The target was the ATP synthase epsilon chain of Candidatus Pelagibacterales: MEENFNIEIISPEKVIFSNKTKIVKIPSYEGDMSLLKDHISIIAFLRPGIVKVSDEEGSFQEFFVQDGIAEFFNNTLILLSSSIESKKDLSKEFLENLSQVTKDKLQEENITDEERYTLNHKLDAIKEINI

The starting antibody Fv, its heavy (H:) and light (L:) chains each numbered sequentially, was: VH: EVQLQQSGPELEKPGASVKISCMASGYTSIGTLDNWVKQSNGKSLEWIGNIYPFVGYARYNQKFKDKATLTVDKSSSTAYMQLKSLTSEDSAVYYCARTRFPREPWPTEYYWGQGTSVTVSS VL: DIVMTQSPATLSVTPGDRVSLSCRASQSISNYLHWYQQKSHESPRLLIKYASESVIPSRFSGSGSGSDFTLSINSVEPEDVGVYYCQNVKQLPFTFGSGTKLEIK

In silico complex, binder last:
């Protein structure tokens, strides 16, 4: 009957989100993944991207993330991030500045393959979060 | 290399409280996780709880939820465990142990402190 | 709580023997099991993570999945004397077994 599991999204300063949900989509470095009730226990590192948490109306609440770790354990998903915010709390000015800084870093000659991967995903996330 | 240094031995009376520290000489990151373990009579191991020190998020074994409190001081990179309402059953060696989750692959490192002896006199 | 049952409680061996230590979980924990070694007057040390992934070289190996797990030592040396613990790492609380003491005859 109950298809829900717990999700907590936590930054060093505060709890960003705490609720029950049916589906969470996370941007893992190993690829995007969906988490549902009774998913196997995992620890995954988050790449820049969008965390999507289902609501009761069949839509997703969206969170912009630049780093973090996801732990699914005992039907509880915990997302720990130093750089995660709800879409509602983002400004166009912040995203435009982040986009420009990211593009500038991509132009540097000595950037590693890992850095390029992370920076490109950050640009993709900025575009996707809608604005 | 990560080194975990715990505070020294404690001798306390029943009903007292004690606070054990665990200081890492290394870097703390979002993927760092500190576990606390009790060892009774030199053999029985019990998991007390753990804490993600970067964000201060703690989880507990229900057996210890009313006995132990895990905290961190982010400025000093020090984890703490407080034990309250001490009884003779709390006499044990207490360990902190750190898991570091590198981005990829899965967690590969597990370091233990030297242990802290707590003796509760009757 | 998941109960971790280790056997035997004590194992007396001769150097060079191949030995196996058993750990059984009261319910399936898949491969979410760690093995530790604790020598006298020392902290525990992780030997095997996730049932079979060795953390240190070679003489120690782990096997099993689900509820039944084995730690094997292919040729025991005197320095292996100590107590060996398994730990459930699938679900809270992360319970330990009671340990197997390895000693030399």
């Amino acid at each position: 009957m109950e298809e829900n599991f717990n999700i907590e999204i936590i930054s060093p300063e505060k709890v960003i989100f705490s609720n029950k949900t049916k589906i969470v989509k996370i941007p893992s470095y190993e690829g995007d993944m969906s988490l549902l009730k009774d998913h196997i226990s995992i620890i995954a590192f988050l790449r820049p991207g969008i965390v999507k948490v289902s609501d009761e109306e069949g839509s997703f609440q969206e969170f912009f993330v630049q780093d973090g770790i996801a732990e699914f354990f005992n039907n509880t998903l915990i997302l720990l991030s130093s750089s995660i915010e709800s879409k509602k709390d983002l400004s166009k000015e912040f995203l435009e500045n982040l986009s420009q800084v990211t593009k500038d870093k991509l132009q540097e000659e000595n950037i590693t393959d890992e850095e390029r991967y992370t920076l490109n995903h950050k640009l993709d996330a900025i575009k996707e979060i809608n604005i | 290399e990560v080194q975990l240094q715990q505070s020294g031995p404690e001798l306390e009376k029943p009903g007292a409280s004690v606070k054990i520290s665990c200081m890492a000489s290394g870097y703390t990151s979002i993927g760092t996780l500190d576990n606390w373990v009790k060892q009774s009579n030199g053999k029985s191991l019990e998991w007390i709880g753990n804490i993600y020190p970067f964000v201060g998020y703690a989880r507990y074994n229900q057996k210890f939820k009313d006995k132990a409190t895990l905290t961190v001081d982010k400025s000093s990179s020090t984890a703490y465990m407080q034990l309250k309402s001490l009884t003779s059953e709390d006499s044990a060696v207490y360990y902190c142990a750190r898991t570091r989750f590198p981005r990829e692959p899965w967690p590969t490192e597990y370091y233990w402190g030297q242990g802290t002896s707590v003796t509760v006199s009757s | 709580d998941i109960v971790m049952t280790q056997s035997p409680a004590t194992l007396s061996v001769t150097p060079g023997d191949r030995v196996s230590l058993s750990c059984r979980a009261s319910q399936s924990i898949s491969n979410y099991l760690h093995w530790y070694q604790q020598k006298s007057h020392e902290s525990p040390r992780l030997l095997i993570k996730y049932a079979s992934e060795s953390v240190i070289p070679s003489r120690f190996s782990g096997s099993g999945s689900g509820s039944d797990f084995t730690l094997s030592i292919n040729s025991v040396e005197p320095e292996d004397v100590g107590v060996y613990y398994c730990q459930n790492v699938k679900q809270l609380p992360f319970t330990f077994g009671s340990g197997t003491k390895l000693e030399i005859k």

All structures and outcomes were predicted by computer, and none was measured.

The first mutant, H:F101P + H:W106P, underperformed in silico against the starting design, which served as the baseline. In CDR-H3, H:Phe101 had rested on target Phe45, and H:Trp106 on target Ile42 and Ile43. The mutant could not be placed reliably, perhaps because the prolines removed aromatic surface and constrained the loop.

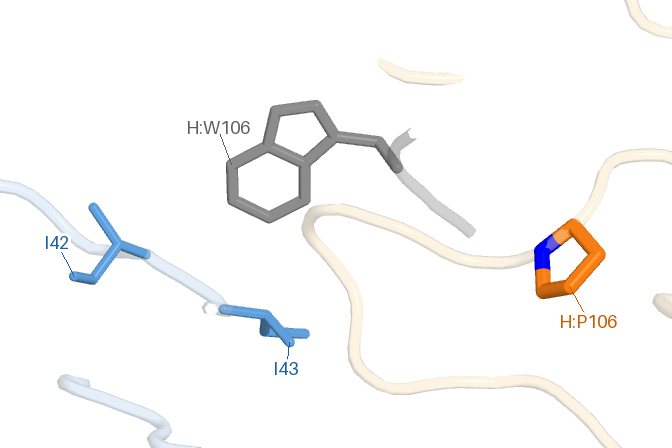
H:W106P, overlaid on the baseline pose near target Ile42 and Ile43, with the old side chain gray, the new one orange and target residues blue. These views use one predicted model apiece and draw its polar contacts as dashes; some don't hold up in repeat predictions, and the text doesn't count them.

Predicted binding was weaker for H:I30T + H:Y52N. H:Ile30 had contacted target Leu80 and Ser81, while H:Tyr52 lay against target Leu80 and Glu71 and hydrogen-bonded to the latter. No dependable complex emerged, and the smaller, polar replacements probably covered the leucine poorly.

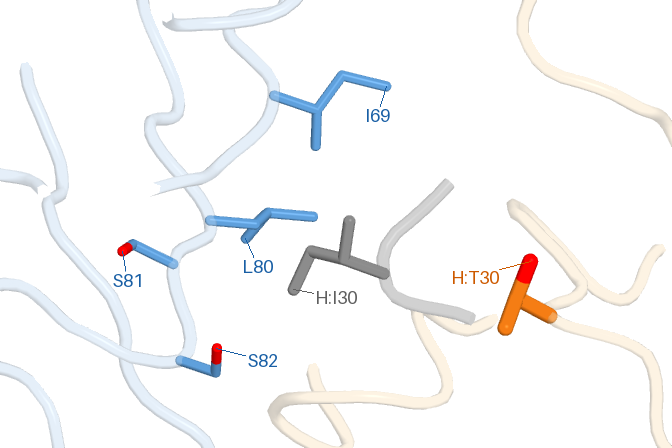
H:I30T, overlaid on the baseline pose near target Ile69, Leu80, Ser81 and Ser82.

H:F101A + H:P107N was expected to be a weaker binder. It removed the ring that met target Phe45, along with a proline that only grazed target Ile43. Lost packing or a looser loop could have been responsible, but the binding mode was uncertain.

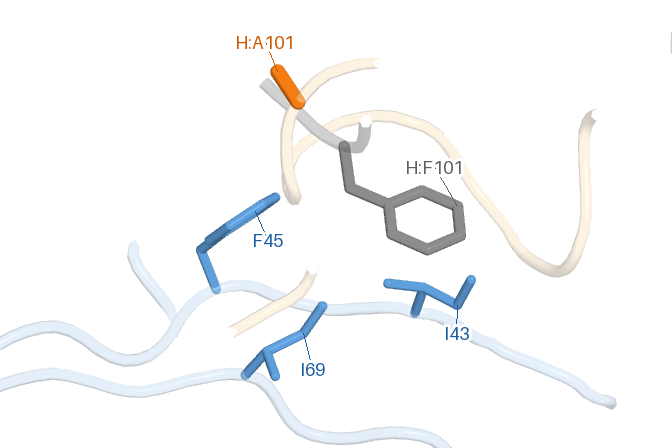
H:F101A, overlaid on the baseline pose near target Ile43, Phe45 and Ile69.

H:Y52V + H:P102I also underperformed in silico. Valine could not reproduce the tyrosine's hydrogen bond to target Glu71, and H:Pro102, although marginal in its contact with target Phe45, may have shaped the loop. The new contacts could not be established.

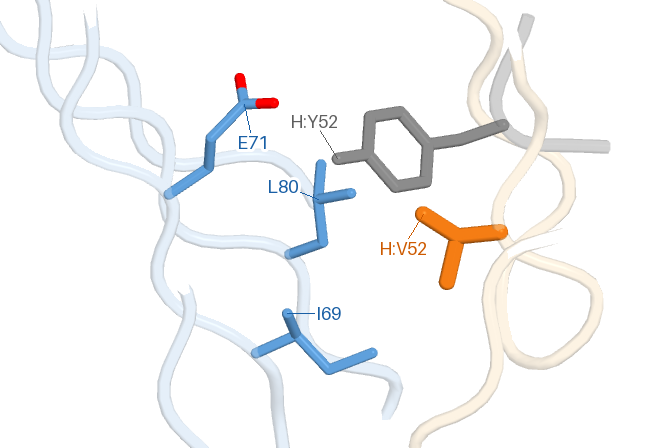
H:Y52V beside target Ile69, Glu71 and Leu80.

With H:Y57V + L:Q91M, predicted binding was weaker. H:Tyr57 had covered Ile10 and Ile78 on the target's strands, whereas L:Gln91 only brushed target Phe73. The model gave no trustworthy arrangement, but valine was plausibly too short to span both isoleucines.

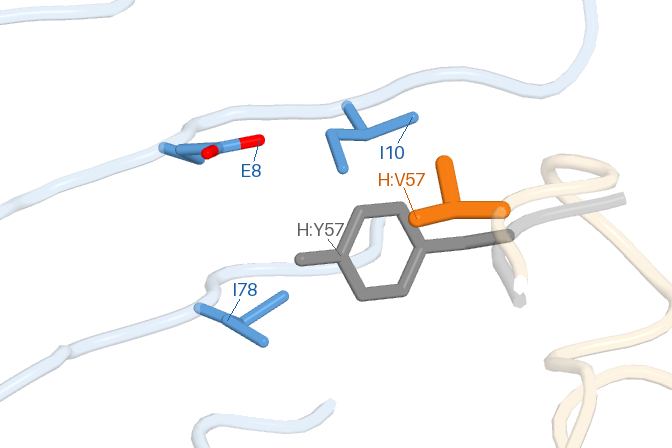
H:Y57V, overlaid on the baseline pose near target Glu8, Ile10 and Ile78.

H:P102K + H:P105S far outperformed the starting design in silico and became the baseline. Like the prolines before them, H:Lys102 only grazed target Phe45 and H:Ser105 made no lasting contact. Elsewhere, H:Tyr52 gained packing against target Ile78 and H:Val55 against target Ile10, while H:Trp106 lost its packing with target Ile42 and Ile43. Replacing the prolines may have let CDR-H3 relax and the antibody settle differently, since the contacts at the substituted positions did not explain the gain.

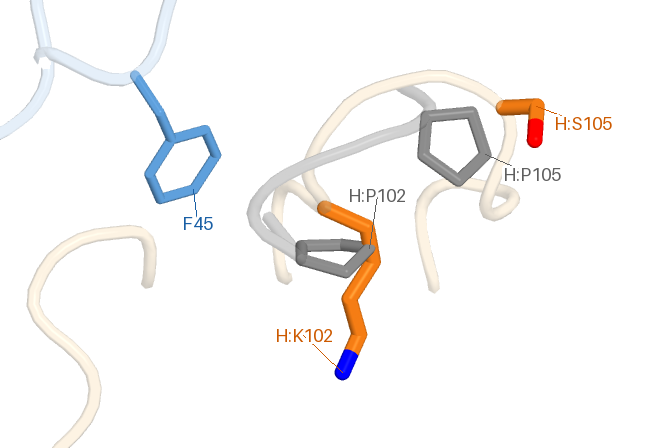
H:P102K + H:P105S, shown with target Phe45.

H:I30L + L:F94L was expected to be a stronger binder and was carried forward as the new baseline. In CDR-H1, H:Leu30 kept the contacts with target Leu80 and Ser81 and also reached target Gly68. In CDR-L3, L:Leu94 only skimmed target Phe73, against which the phenylalanine had packed, and framework H:Lys74 lost its hydrogen bond to the backbone of target Pro12. Either leucine might have improved the fit, and their effects were not separated.

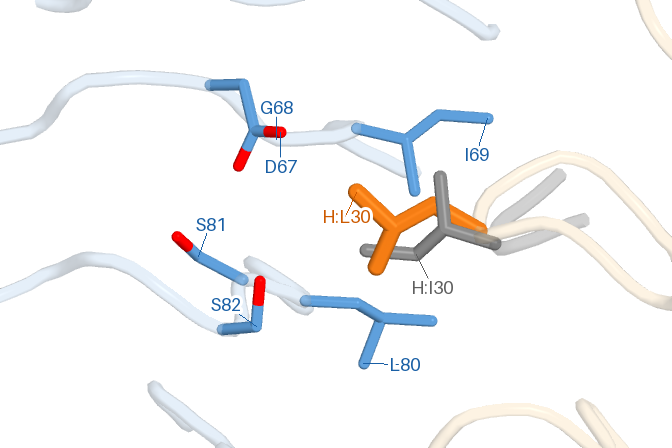
H:I30L among target Asp67, Gly68, Ile69, Leu80, Ser81 and Ser82.

Predicted binding was much weaker with L:Y32L + L:L92F. In CDR-L1, L:Tyr32 had lain against target Ser41 and hydrogen-bonded to its backbone, whereas leucine scarcely reached it. L:Phe92 still met target Phe73. L:Gln91 and L:Leu94 gained packing with target Asn74 and Phe73, respectively, but H:Phe101 lost its contact with target Ile69. The losses apparently outweighed the additions.

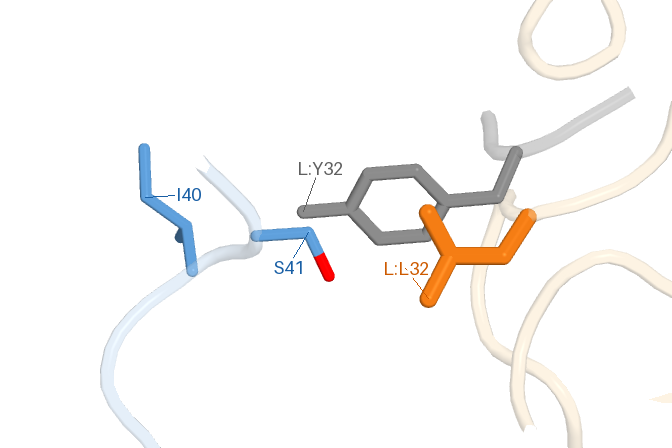
L:Y32L beside target Ile40 and Ser41.

H:Y57V + H:R59H greatly underperformed the baseline in silico. These CDR-H2 substitutions removed both the ring over target Ile10 and Ile78 and the arginine that formed a salt bridge with target Glu71. Histidine, shorter and mostly uncharged, was unlikely to replace that pairing, and no reliable pose was found.

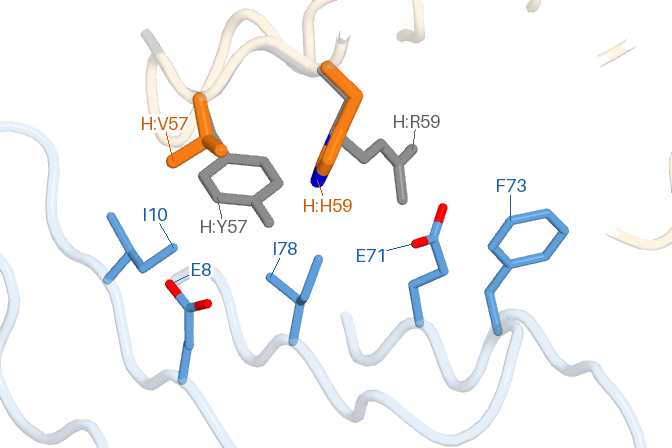
H:Y57V + H:R59H, overlaid on the baseline pose near target Glu8, Ile10, Glu71, Phe73 and Ile78.

The mutant H:Y52W + L:V89F was expected to be a weaker binder. H:Trp52 retained packing with target Glu71 and Leu80 and extended it to target Ile43 and Ile69, but the hydrogen bond to the glutamate disappeared. L:Phe89, like valine, hardly met target Phe73. Broader hydrophobic contact seemingly failed to compensate for the hydroxyl, although the bulkier light-chain residue may also have carried a cost.

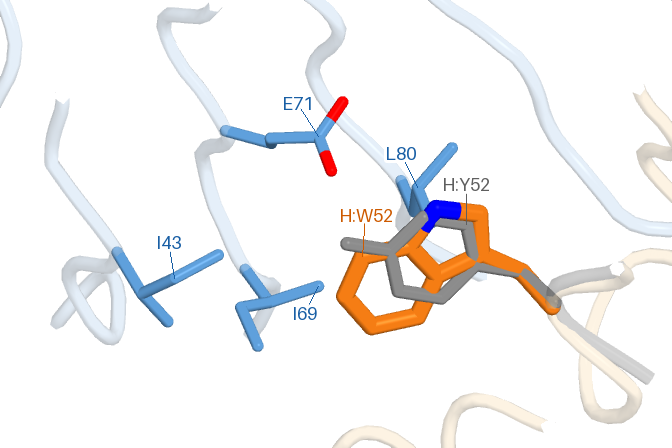
H:Y52W beside target Ile43, Ile69, Glu71 and Leu80.

For H:L30R + H:V55R, predicted binding was far weaker. H:Leu30 had contacted target Gly68, Leu80 and Ser81, and H:Val55 had nestled among target Ile10, Ser11, Pro12 and Leu80. The mutant's position was unresolved, but two long, charged side chains probably suited this largely nonpolar patch badly.

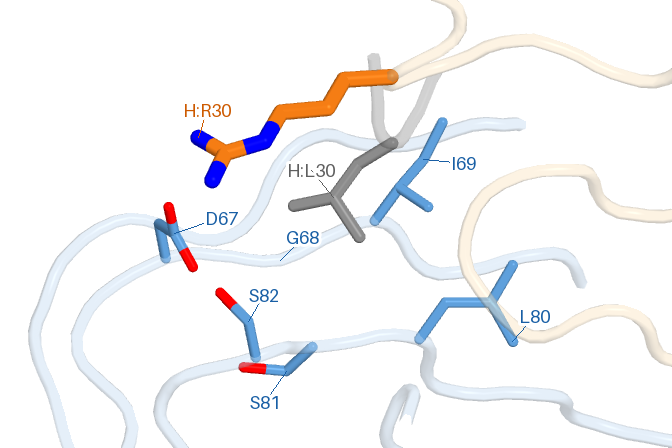
H:L30R, overlaid on the baseline pose near target Asp67, Gly68, Leu80 and Ser81.

H:K102P + L:Y32E underperformed in silico by a wide margin. The restored H:Pro102 grazed target Phe45 just as lysine had. L:Glu32 formed a hydrogen bond with target Ser41 but lacked the tyrosine's packing. This mutant alone could not distinguish a stiffened CDR-H3 from the missing ring as the cause.

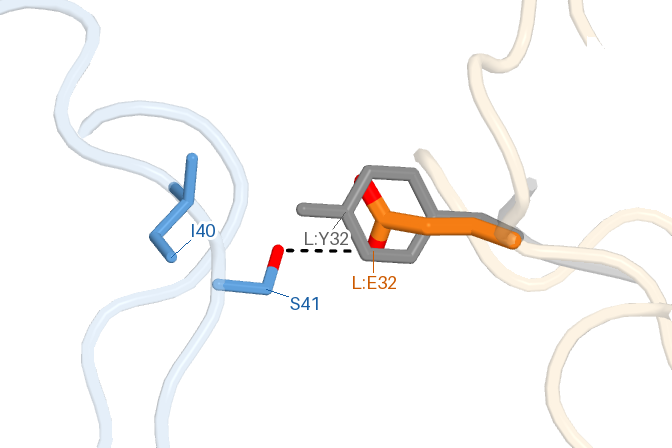
L:Y32E beside target Ile40 and Ser41.

H:L30I + L:Y32E left predicted binding essentially unchanged, and the baseline was kept. H:Ile30 contacted target Leu80 and Ser81 but not Gly68, H:Lys74 regained its hydrogen bond to the backbone of target Pro12, and L:Glu32 again bonded to target Ser41. Because glutamate was tolerated here, H:K102P was the likelier cause of the preceding loss, unless the isoleucine had masked a penalty.

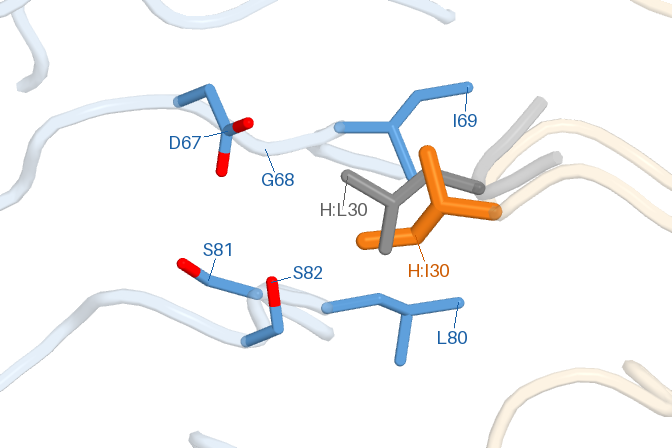
H:L30I among target Asp67, Gly68, Ile69, Leu80, Ser81 and Ser82.

H:Y52L + L:Y32N was expected to be a much weaker binder. It replaced the tyrosines that hydrogen-bonded to target Glu71 and to the backbone of target Ser41, and the model settled on no clear complex. Leucine lacks a hydroxyl, and asparagine may have been too short to reach the serine.

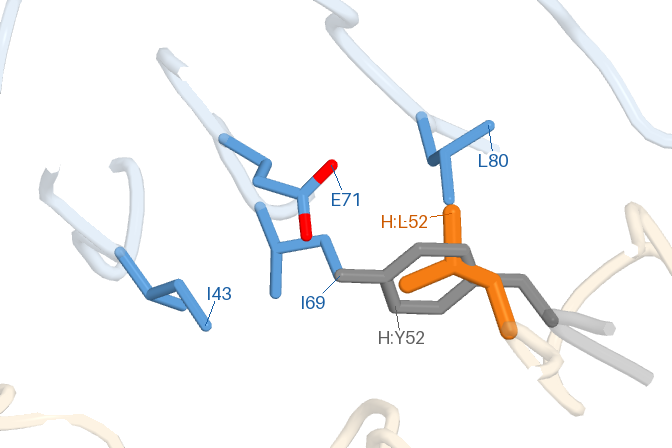
H:Y52L beside target Ile43, Ile69, Glu71 and Leu80.

Predicted binding was far weaker for H:R59G + L:Q91R. Glycine eliminated the side chain that paired with target Glu71, while the new arginine replaced a glutamine at the fringe of target Phe73 and Asn74. The pose was uncertain. Both mutants lacking H:Arg59 had fared badly, which implicated the salt bridge without isolating it.

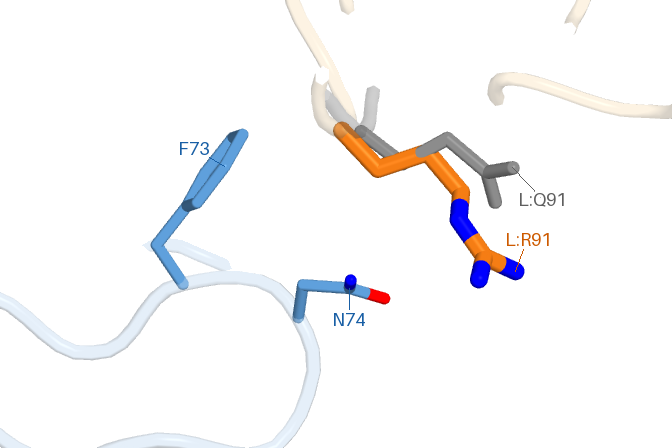
L:Q91R, overlaid on the baseline pose near target Phe73 and Asn74.

H:L30I + H:F101G greatly underperformed in silico. H:Phe101 had lain across target Ile43, Phe45 and Ile69, whereas glycine only brushed Phe45, and H:Ile30 packed against target Gly68 alone. H:Val55 lost its contact with target Ile10, and H:Arg103 its hydrogen bond to target Tyr29, although H:Tyr52 gained packing with target Ile69 and H:Trp106 with target Ile43. Since H:L30I had been tolerated earlier, the missing ring was the more probable cause.

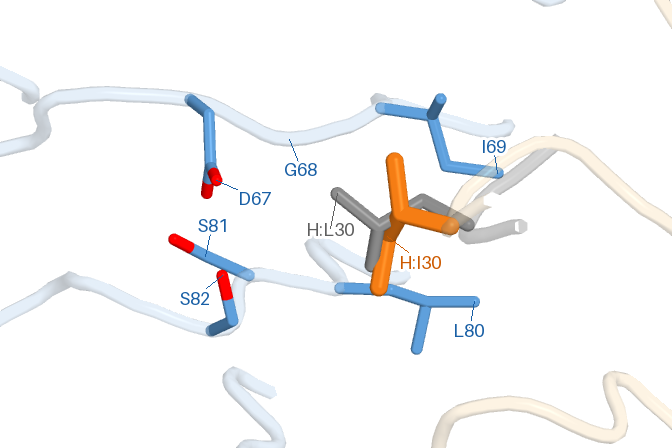
H:L30I beside target Gly68, Ile69, Leu80 and Ser81.

H:L30I + L:V89N roughly matched the baseline in silico and was not retained. Here H:Ile30 contacted target Gly68, Leu80 and Ser81 as leucine had, and L:Asn89 remained as peripheral to target Phe73 as valine. The apparent equivalence of leucine and isoleucine suggested that L:F94L had contributed to the earlier gain, though it was never tested alone.

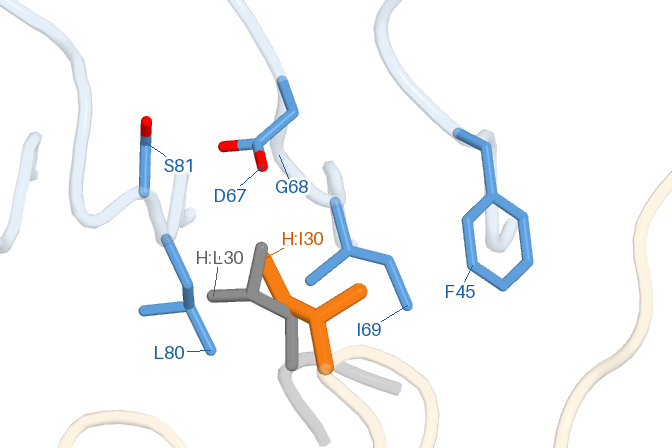
H:L30I shown with target Phe45, Asp67, Gly68, Ile69, Leu80 and Ser81.

The best design carried H:I30L + H:P102K + H:P105S + L:F94L and was expected to be a much stronger binder than the starting Fv, with a confidently modelled interface. Its sequence was: VH: EVQLQQSGPELEKPGASVKISCMASGYTSLGTLDNWVKQSNGKSLEWIGNIYPFVGYARYNQKFKDKATLTVDKSSSTAYMQLKSLTSEDSAVYYCARTRFKRESWPTEYYWGQGTSVTVSS VL: DIVMTQSPATLSVTPGDRVSLSCRASQSISNYLHWYQQKSHESPRLLIKYASESVIPSRFSGSGSGSDFTLSINSVEPEDVGVYYCQNVKQLPLTFGSGTKLEIK

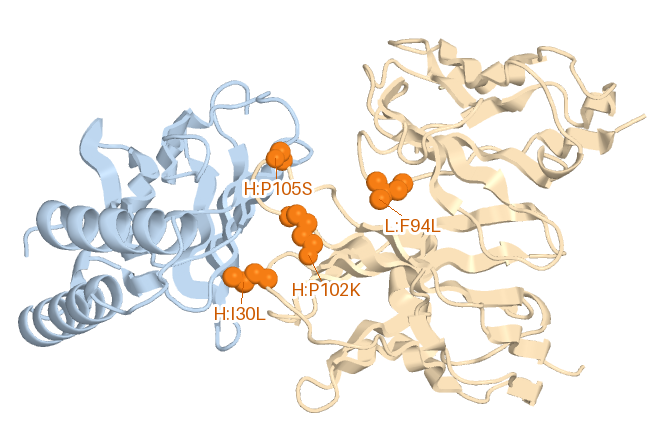
The final complex, with the target pale blue, the binder pale orange and the side chains that differ from the start as orange spheres.

Overall, the predictions favored hydrophobic coverage of the target's strands. This meant leucine or isoleucine at H:30 beside target Leu80, H:Phe54 and H:Val55 around target Pro12, and the ring of H:Tyr57 over target Ile10 and Ile78. H:Phe101 covered target Ile43, Phe45 and Ile69, and L:Leu92 met target Phe73. The favored polar anchors were the hydroxyl of H:Tyr52 and the positive charge of H:Arg59 at target Glu71, and a hydrogen-bonding side chain at L:32, tyrosine or apparently glutamate, for target Ser41. H:Arg103, never varied, added a hydrogen bond to target Tyr29 and a salt bridge to target Glu114.

The predictions also favored lysine and serine over the prolines at H:102 and H:105, despite their scant contact with the target. They disfavored mutants that shrank the heavy chain's contacting aromatic residues, removed either partner of target Glu71, or put arginines on the patch around target Leu80. Because substitutions always came in pairs, each single-position preference remained an inference.